The target is Toxin, from Leucobacter insecticola; the sequence shown may be one domain of it.

Target sequence: MSPELHPSARKHYRRDRLDDEAVRYAATHIFNSRPLDDEDDPRRWLMVGSDPAGRLLELVMLIFDDGYEIIIHAMKARPQFIEEL

Starting binder: NRFRNFFFSENSEKFVDFVVNFARKNPELEDAFEEFKKGGEEPFQKFVAASIDVILEKNGLGGISSKSREKLREGLLMLLSSVKDLLLKKIQ

Structure prediction before any mutation:
């Protein structure tokens, strides 16, 4: 099942020329990921993946215990975000 | 781990097409790509290493730490390893 996209994930779309397809593609082409904290539900995951054009995107996804997944942040990957992975 | 398993099962063909087109569009990868086509683990790893360098440079990320670069290289290696046979088949 593809993760849902929260409206907050779309706030950088115009600036970074993203759309839902690119962000969902990146969520399935992950180079690295790390859970942000030890809290159990929902768990926040920091991720870096590639869109169809080869751009690296930073993503934050919430993953709930029942399997629900929602992307809450997406934009062109920043160096400081990658250093946190 | 779940993201890597999920990625392999759902998007392998699209990713392979991207990798082939990426190698064609970046002449600095040509030698490594040609050696990778001949087979062997070392040429494959060299292709992955060269590819991550090109990817990072094109994304303005060439200045990230060696530690972060290595993690991304390992991620790409795992992604490409999961589709290696399909990739070799497509470039024949």
């Amino acid at each position: 099942m593809s993760p849902e996209l929260h409206p907050s994930a779309r706030k950088h779309y115009r600036r970074d020329r993203l759309d839902d397809e690119a962000v969902r593609y990146a969520a399935t082409h992950i180079f690295n990921s790390r859970p942000l904290d030890d809290e159990d539900d929902p768990r926040r995951w920091l991720m870096v993946g590639s869109d169809p054009a080869g751009r690296l995107l930073e993503l934050v996804m919430l993953i709930f215990d029942d399997g629900y997944e929602i992307i809450i942040h997406a934009m062109k990957a920043r160096p400081q975000f990658i250093e946190e992975l | 781990n779940r993201f890597r398993n999920f990625f392999f099962s759902e998007n392998s063909e699209k990713f392979v097409d991207f990798v082939v087109n990426f190698a064609r569009k970046n002449p600095e990868l040509e030698d490594a790509f040609e050696e990778f086509k001949k087979g062997g683990e070392e040429p494959f790893q060299k292709f992955v290493a060269a590819s991550i360098d090109v990817i990072l440079e094109k994304n303005g990320l060439g200045g990230i730490s060696s530690k972060s670069r290595e993690k991304l290289r390992e991620g790409l290696l795992m992604l490409l390893s999961s589709v290696k046979d399909l990739l070799l088949k497509k470039i024949q």

Every effect reported here, like every structure, rests on how a structure prediction model rates the interface, not on a measurement.

## Step 1: Arg2Asp and Arg4Phe

Problem: Say whether Arg2Asp together with Arg4Phe raises predicted binding over the reference, which for now is the starting design.

Solution: It doesn't; predicted binding is flat, and the reference stays. Both positions lie at the start of the binder's helix 1. Arg2 forms a salt bridge with the target's Glu69, and Asp2, carrying the same negative charge as Glu69, has no steady contact. Arg4 only brushes the target's Phe31 and Asn32, and Phe4 settles on nothing. Losing the salt bridge costs little here, so it is probably not essential.

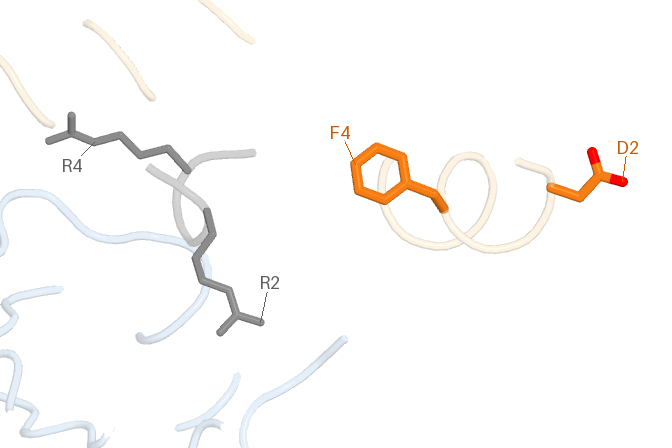
Arg2Asp and Arg4Phe in close-up, old side chains gray and new ones orange; target residues would be blue, but none is close enough to be drawn. Here and below, any dashes link polar atoms that lie close in one sampled model; only those that persist from model to model count as bonds in the text.

## Step 2: Phe3Asn, Asn59Lys and Ile64Val

Problem: I'd welcome your opinion on whether Phe3Asn, Asn59Lys and Ile64Val together push the predicted affinity of the binder up or down.

Solution: Down, by a large margin, so the reference stays. The model no longer places the binder with any confidence, which leaves no new contacts to read. In the reference, Phe3 in helix 1 sits among the target's Ile30, Trp45, Met47, Met61 and Ile63. Asn59, in helix 3, uses its side chain to hydrogen-bond the backbone of Gly54 and Leu56, and Ile64, in the loop after it, rests on Pro79. Polar Asn3 is probably a poor match for that greasy pocket, but the three swaps can't be separated.

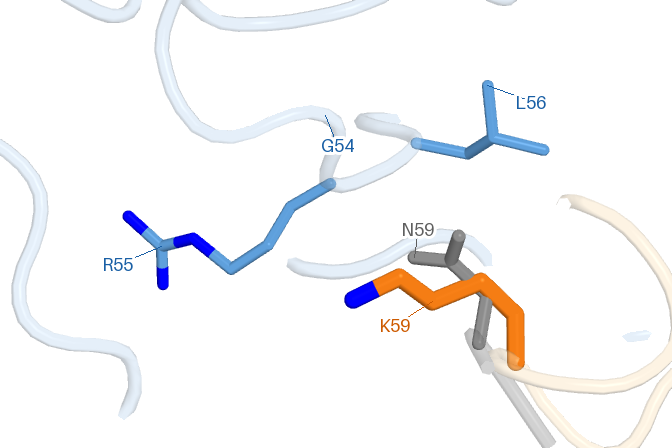
Asn59Lys, with the variant laid onto the earlier design's pose, near the target's Gly54, Arg55 and Leu56.

## Step 3: Arg2Leu, Lys14Trp and Ile55Trp

Problem: Were the binder to carry Arg2Leu, Lys14Trp and Ile55Trp, how would it be expected to fare against the target relative to the reference?

Solution: Likely worse than the reference, which stays. Leu2 gives up the salt bridge to the target's Glu69. Trp14, in helix 1, now lies against Tyr25, which Lys14 only grazes. Trp55, in helix 3, extends from Leu56 alone to Phe31, Ser50 and Gly54, and its side chain hydrogen-bonds the backbone of Gly54. Meanwhile the binder's Phe3 leaves Trp45 and its Ile52 leaves Phe31. Two bulky tryptophans may crowd their neighbors, so more contact at one position need not mean a better interface.

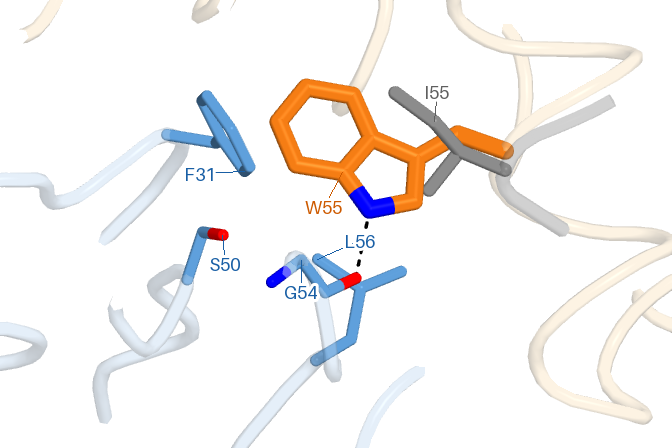
Ile55Trp beside the target's Phe31, Ser50, Gly54 and Leu56.

## Step 4: Lys14Phe and Leu61Val

Problem: Say whether Lys14Phe with Leu61Val raises predicted binding.

Solution: It doesn't; predicted binding is flat, and the reference is unchanged. Phe14 finds no steady partner on the target, where Lys14 has only a faint touch on Tyr25. Leu61 sits in the loop after helix 3, against the target's Leu56, Pro79 and Ile82. The shorter Val61 keeps Pro79 and Ile82 but loses Leu56. It is still greasy, which may be why the trim is tolerated.

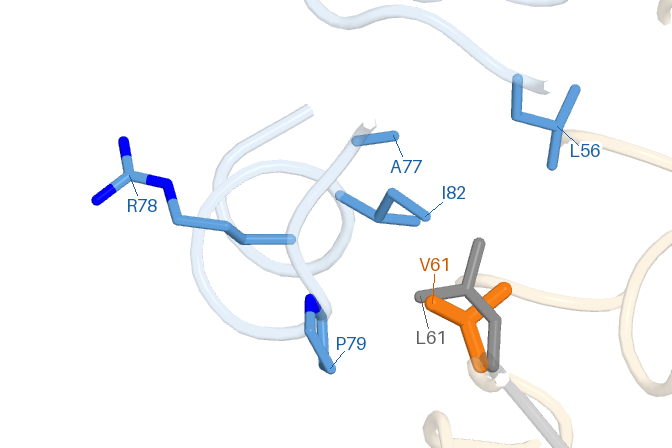
Leu61Val beside the target's Leu56, Ala77, Arg78, Pro79 and Ile82.

## Step 5: Arg4Leu and Lys71Glu

Problem: I'd welcome your opinion on whether Arg4Leu and Lys71Glu push the predicted affinity of the binder up or down.

Solution: Down, and the reference stays. Leu4 has only a light touch on the target's Asn32 and Ser33. In helix 4, the side chain of Lys71 hydrogen-bonds the backbone of Leu85, at the end of the target chain; Glu71 makes no steady contact. The whole pose shifts too, with the binder's Asp17 gaining hydrogen bonds to Tyr25 and His29 while Phe15 leaves His29. A negative charge probably sits badly near the target's acidic Glu83 and Glu84.

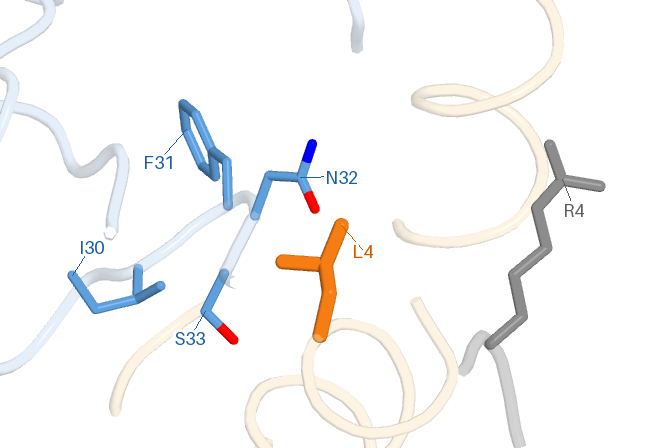
Arg4Leu, with the old binder laid onto the new pose, near the target's Ile30, Phe31, Asn32 and Ser33.

## Step 6: Phe7Tyr and Leu61Asn

Problem: Were the binder to carry Phe7Tyr and Leu61Asn, how would it be expected to fare against the target relative to the reference?

Solution: Likely worse than the reference, which stays. Phe7, in helix 1, has no steady contact, while Tyr7 reaches the target's Met1 and hydrogen-bonds its backbone. Asn61 keeps Pro79 and Ile82 and adds a hydrogen bond to the backbone of Ala77, but loses Leu56. A polar side chain probably suits this greasy patch less well than leucine, and the new hydrogen bonds don't make up the difference.

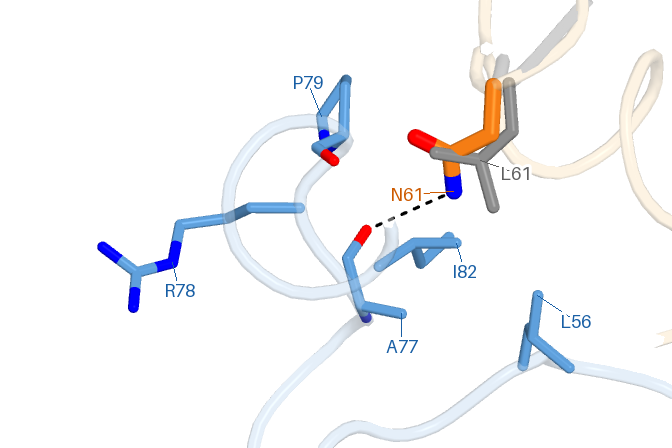
Leu61Asn beside the target's Leu56, Ala77, Arg78, Pro79 and Ile82.

## Step 7: Lys14Arg and Ile64Gln

Problem: Say whether Lys14Arg with Ile64Gln raises predicted binding.

Solution: It doesn't; it is predicted to lower it, and the reference stays. Arg14 loses even the faint touch on the target's Tyr25. Gln64 still rests on Pro79, as Ile64 does, but the neighboring Leu61 lets go of Leu56. Gln64 is polar where the target offers mostly greasy surface, which may account for part of the drop, though Lys14Arg comes along with it.

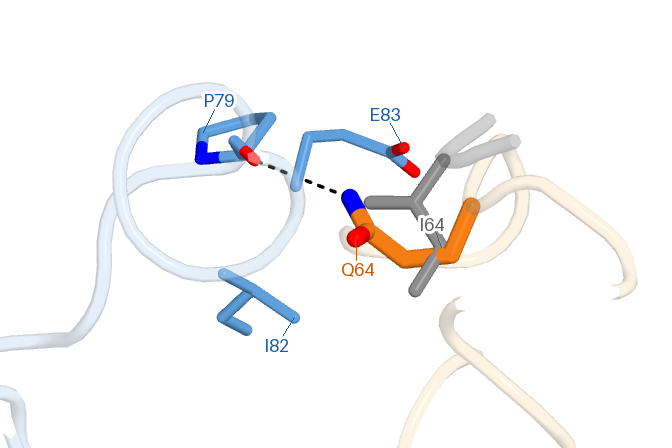
Ile64Gln beside the target's Pro79, Ile82 and Glu83.

## Step 8: Phe7Tyr and Leu79Val

Problem: I'd welcome your opinion on whether Phe7Tyr and Leu79Val push the predicted affinity of the binder up or down.

Solution: Down, so the reference stays. Tyr7 now only skims the target's Ile30. Leu79, near the end of helix 4, lies against Phe31 in the reference; Val79 loses that and has just a light touch on Ile30. Valine is shorter, so it probably can't cover the aromatic ring as leucine does. Phe7Tyr may contribute as well.

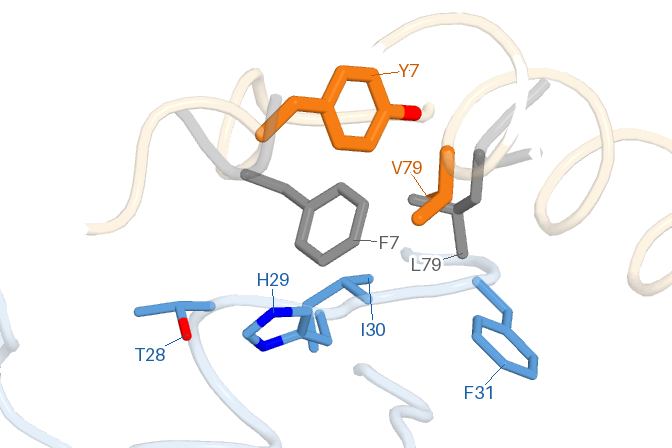
Phe7Tyr and Leu79Val near the target's Thr28, His29, Ile30 and Phe31.

## Step 9: Phe3Leu, Leu61Phe and Leu76Ile

Problem: Were the binder to carry Phe3Leu, Leu61Phe and Leu76Ile, how would it be expected to fare against the target relative to the reference?

Solution: Likely far worse than the reference, which stays. Leu3 loses all five of Phe3's partners on the target, and the pose shifts. Phe61 keeps Leu56, Pro79 and Ile82 and adds Ala77 and Arg78. Ile76, in helix 4, stays against Phe31, but the binder's Ile52 leaves it. The smaller, non-aromatic Leu3 may fill its pocket poorly, though three swaps arrive together and the blame can't be assigned.

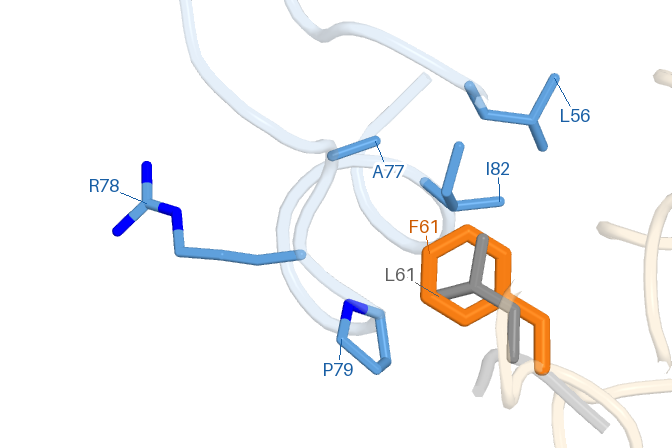
Leu61Phe beside the target's Leu56, Ala77, Arg78, Pro79 and Ile82.

## Step 10: Arg2Gln, Phe3Leu and Asn59Gly

Problem: Say whether Arg2Gln, Phe3Leu and Asn59Gly together raise predicted binding.

Solution: They don't; predicted binding is flat, and the reference stays. On paper the losses are heavy. Gln2 drops the salt bridge to Glu69, Leu3 keeps only a faint hold near the target's Ser33 and Trp45, and Gly59, with no side chain to offer, gives up its hydrogen bonds to Gly54 and Leu56. But the binder's Phe6 moves in against Trp45, Met47 and Ile63. One aromatic ring may be standing in for another.

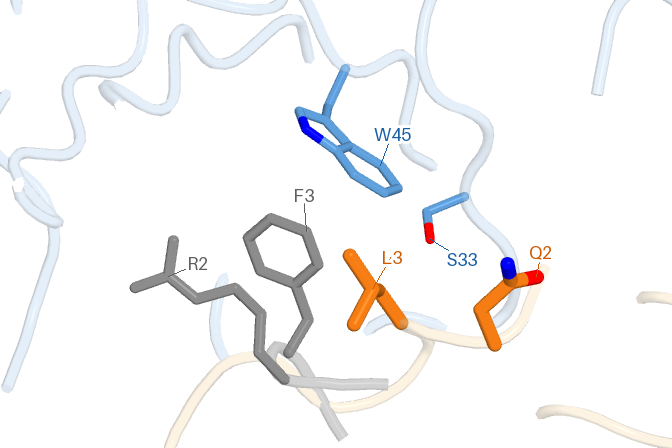
Arg2Gln and Phe3Leu, with the old binder laid onto the new pose, near the target's Ser33 and Trp45.

## Step 11: Arg2Asn, Lys14Tyr and Asn59Phe

Problem: I'd welcome your opinion on whether Arg2Asn, Lys14Tyr and Asn59Phe push the predicted affinity of the binder up or down.

Solution: Down, and the reference stays. Asn2 trades the salt bridge for a glancing touch on the target's Ser33 and Trp45. Tyr14 gains a firmer hold on Tyr25. Phe59 lies against Gly54 and Arg55, but its greasy side chain can't replace Asn59's hydrogen bonds to the backbone of Gly54 and Leu56. Since Gly59 loses the same bonds in step 10 without a penalty, that loss alone doesn't explain the drop.

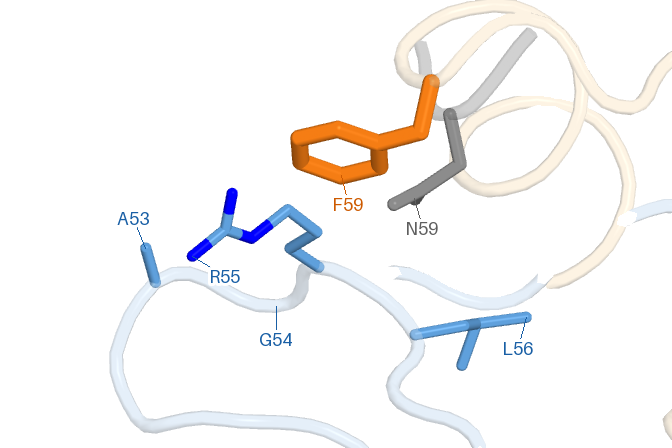
Asn59Phe beside the target's Ala53, Gly54, Arg55 and Leu56.

## Step 12: Phe7Tyr and Ser65Met

Problem: Were the binder to carry Phe7Tyr and Ser65Met, how would it be expected to fare against the target relative to the reference?

Solution: Likely worse than the reference, which stays. Tyr7 gains Met61 and a hydrogen bond to Glu69 on the target. Ser65, in the loop before helix 4, holds Glu83 through both its backbone and its side chain; Met65 keeps only the backbone bond and lies against Glu83. The binder's Leu76 also leaves Phe31. A greasy side chain is probably a weak partner for a charged glutamate.

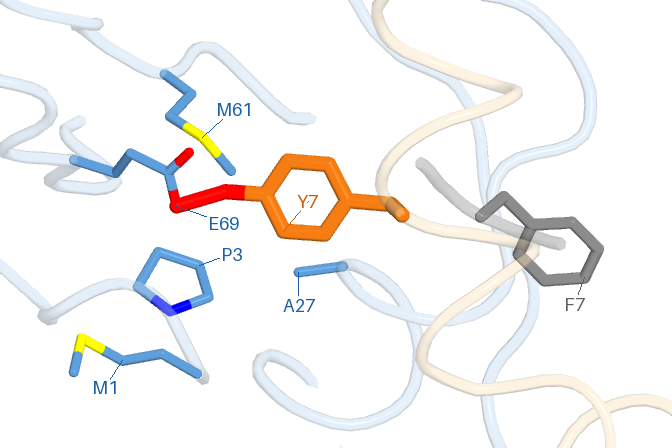
Phe7Tyr, with the old binder laid onto the new pose, near the target's Met1, Pro3, Ala27, Met61 and Glu69.

## Step 13: Ile55Leu and Glu70Gln

Problem: Say whether Ile55Leu with Glu70Gln raises predicted binding.

Solution: It does, and this design becomes the reference. Ile55 touches only the target's Leu56, whereas Leu55 also reaches Phe31 and Gly54. The binder's Phe18, in helix 1, gains Phe31 and Ser50. Position 70, in helix 4, has no steady contact before or after. Leucine is as greasy as isoleucine but branches differently, which may let it reach further without the bulk of step 3's Trp55. Gln70 can't be ruled out as a contributor.

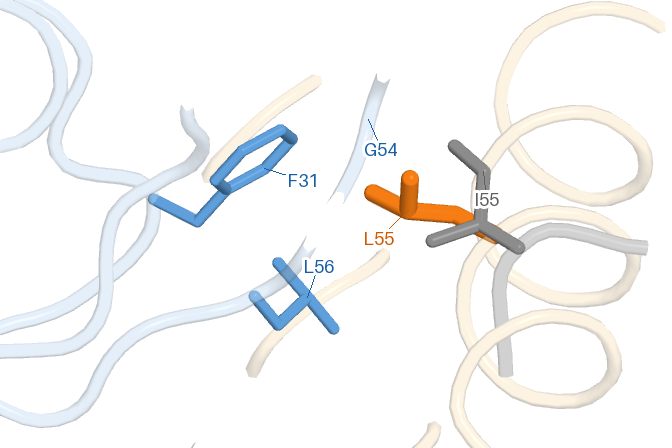
Ile55Leu beside the target's Phe31, Gly54 and Leu56.

## Step 14: Phe15Leu, Ser65Gly and Leu76Gln

Problem: I'd welcome your opinion on whether Phe15Leu, Ser65Gly and Leu76Gln push the predicted affinity of the binder up or down.

Solution: Down, by a large margin, so the step 13 design stays the reference. There, Phe15 in helix 1 covers the target's His29, Ile30 and Phe31; Leu15 has only a slight touch on His29. Gly65 loses both hydrogen bonds to Glu83, and the binder's Ser68 loses its own. Gln76 still lies against Phe31. Losing an aromatic ring and polar partners together is a likely cause, though their shares are unknown.

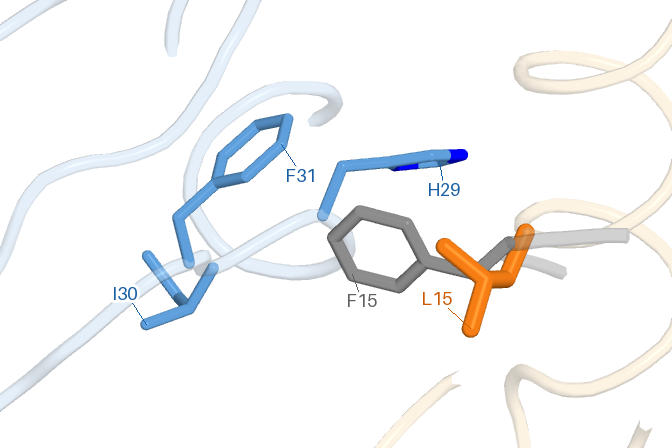
Phe15Leu beside the target's His29, Ile30 and Phe31.

## Step 15: Ile64Val and Leu76Phe

Problem: Were the binder to carry Ile64Val and Leu76Phe, how would it be expected to fare against the target relative to the reference?

Solution: Likely worse than the reference, which stays. Yet Val64 keeps the target's Pro79 and adds Ile82, and Phe76 remains against Phe31 just as Leu76 does. Nothing in these contacts explains the drop.

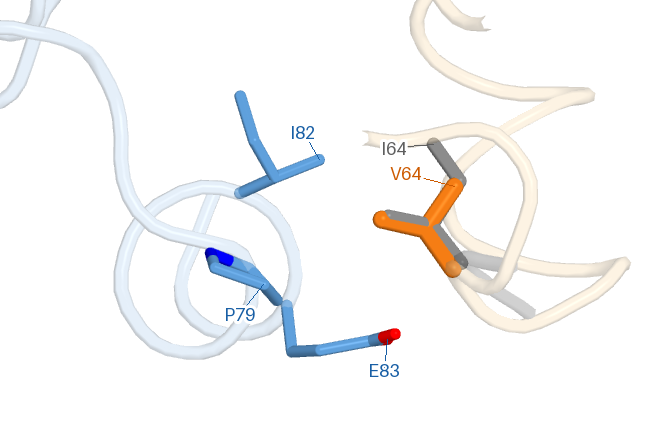
Ile64Val beside the target's Pro79, Ile82 and Glu83.

## Step 16: Phe15Tyr, Leu79Arg and Lys84Arg

Problem: Say whether Phe15Tyr, Leu79Arg and Lys84Arg together raise predicted binding.

Solution: They do, and this design becomes the reference. Tyr15 keeps Phe15's hold on the target's His29, Ile30 and Phe31, and its side chain adds a hydrogen bond to the backbone of Ile30. Arg79 turns Leu79's faint touch on Ile30 into real contact, also with a hydrogen bond to that backbone. Arg84, in helix 5, touches nothing steadily, like Lys84. Polar groups that reach the backbone without giving up greasy contact probably help, but the three swaps share the credit.

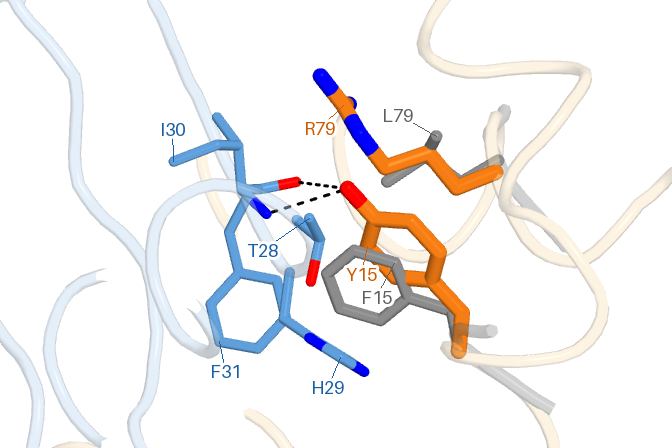
Phe15Tyr and Leu79Arg near the target's Thr28, His29, Ile30 and Phe31.

## Step 17: Lys14Ser and Val83Pro

Problem: I'd welcome your opinion on whether Lys14Ser and Val83Pro push the predicted affinity of the binder up or down.

Solution: Neither direction, it seems, and the step 16 design stays the reference. There, Lys14 lies against the target's His29 and hydrogen-bonds it through its backbone. Ser14 stays against His29 and bonds it through its side chain instead. Position 83, in a loop, makes no steady contact either way. The binder's Asn11 gains Thr28 while Leu55 loses Leu56. A small polar residue seems able to do lysine's job here.

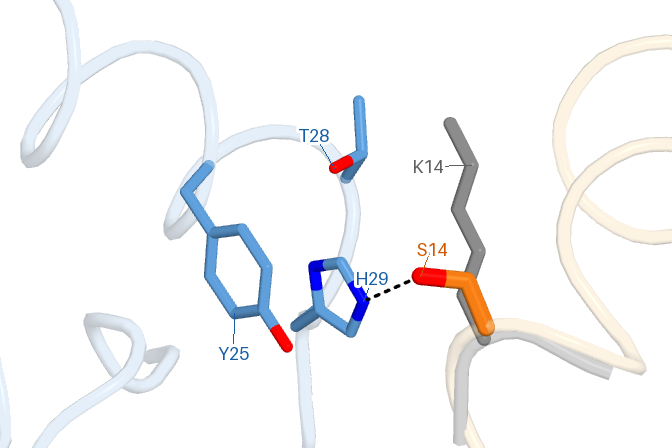
Lys14Ser beside the target's Tyr25, Thr28 and His29.

## Step 18: Phe3Leu, Asn59Asp and Ile64Leu

Problem: Were the binder to carry Phe3Leu, Asn59Asp and Ile64Leu, how would it be expected to fare against the target relative to the reference?

Solution: Likely far worse than the reference, which stays. As in step 2, the model can't settle on a trustworthy pose, so the new contacts are unknown. In the reference Phe3 has only a light touch on the target's Ile63 and Glu69, while Asn59 still bonds the backbone of Gly54 and Leu56, and Ile64 rests on Pro79. A charge at position 59 may be unwelcome, whether Lys or Asp, but both times other swaps come with it.

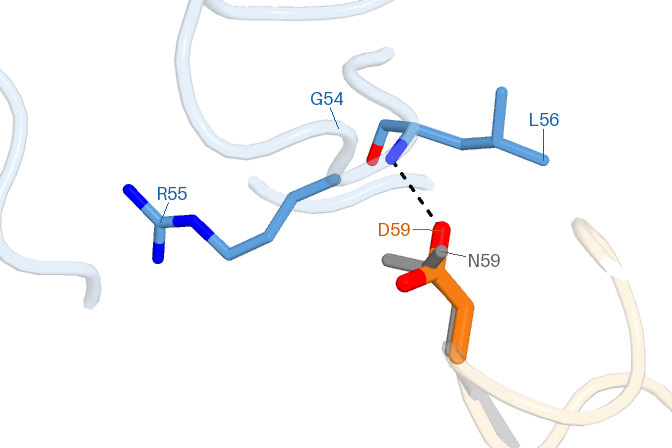
Asn59Asp near the target's Gly54, Arg55 and Leu56.

## Step 19: Tyr15Ile, Phe18Leu and Ile64Val

Problem: Say whether Tyr15Ile, Phe18Leu and Ile64Val together raise predicted binding.

Solution: They don't; they are predicted to lower it, and the reference stays. Ile15 keeps the target's His29 and Phe31 but loses Ile30, including the hydrogen bond to its backbone. Leu18 holds Phe31 but drops Ser50 and Gly54. Val64 gains Ile82. Elsewhere, the binder's Lys14 loses its bond to His29 and Leu72 leaves Phe31. Giving up two aromatic rings and a hydroxyl probably outweighs the small gains.

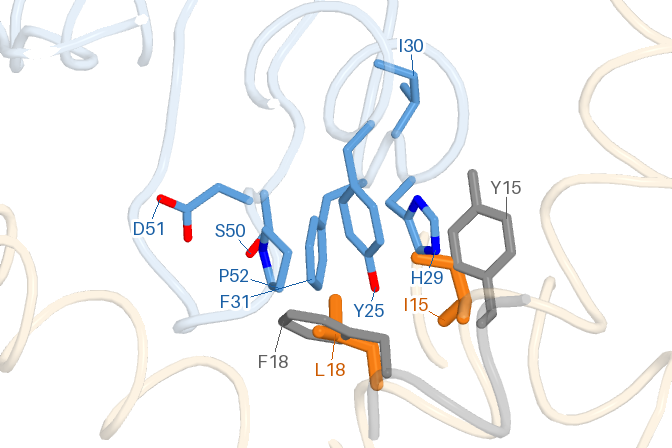
Tyr15Ile and Phe18Leu near the target's Tyr25, His29, Ile30, Phe31, Ser50, Asp51 and Pro52.

## The design that comes out ahead

The best design is the one from step 16, carrying Phe15Tyr, Ile55Leu, Glu70Gln, Leu79Arg and Lys84Arg. It is predicted to be far better than the starting design, with a confident interface.

Final binder: NRFRNFFFSENSEKYVDFVVNFARKNPELEDAFEEFKKGGEEPFQKFVAASIDVLLEKNGLGGISSKSRQKLREGLLMRLSSVRDLLLKKIQ

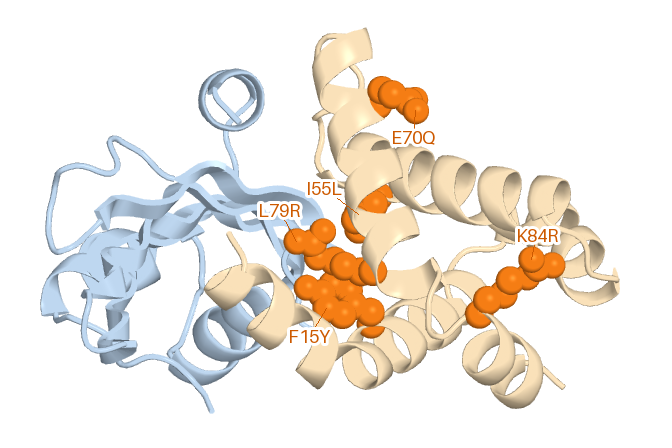
The whole final complex, target pale blue and binder pale orange, with the side chains that differ from the start as orange spheres.

## What this target wants from a binder

The predictions favor an aromatic residue at position 15, ideally Tyr, over the target's His29, Ile30 and Phe31; Leu and Ile both appear in designs that drop. They also favor Leu55 against Phe31, Gly54 and Leu56, and Arg79 on Ile30, though each gain comes with other swaps. Keeping Phe18, Leu76 and Ile64 looks prudent, since every design that changes them falls. Position 61 wants a greasy side chain of modest size: Val holds level, while designs with Asn or Phe drop. Ser65 and Lys71 suit the target's polar, acidic end, and their replacements accompany losses.

Some positions are more forgiving. Lys14 can become Ser or Phe without a predicted cost, and the Arg2 salt bridge looks dispensable in some settings. Phe3 is uncertain: changing it goes badly three times, but is harmless when Phe6 fills in. At position 59, avoid a charge. Tyr7 gains contacts, yet never appears in a design that improves. Contact alone is a poor guide, and because every step combines swaps, these remain leanings rather than rules.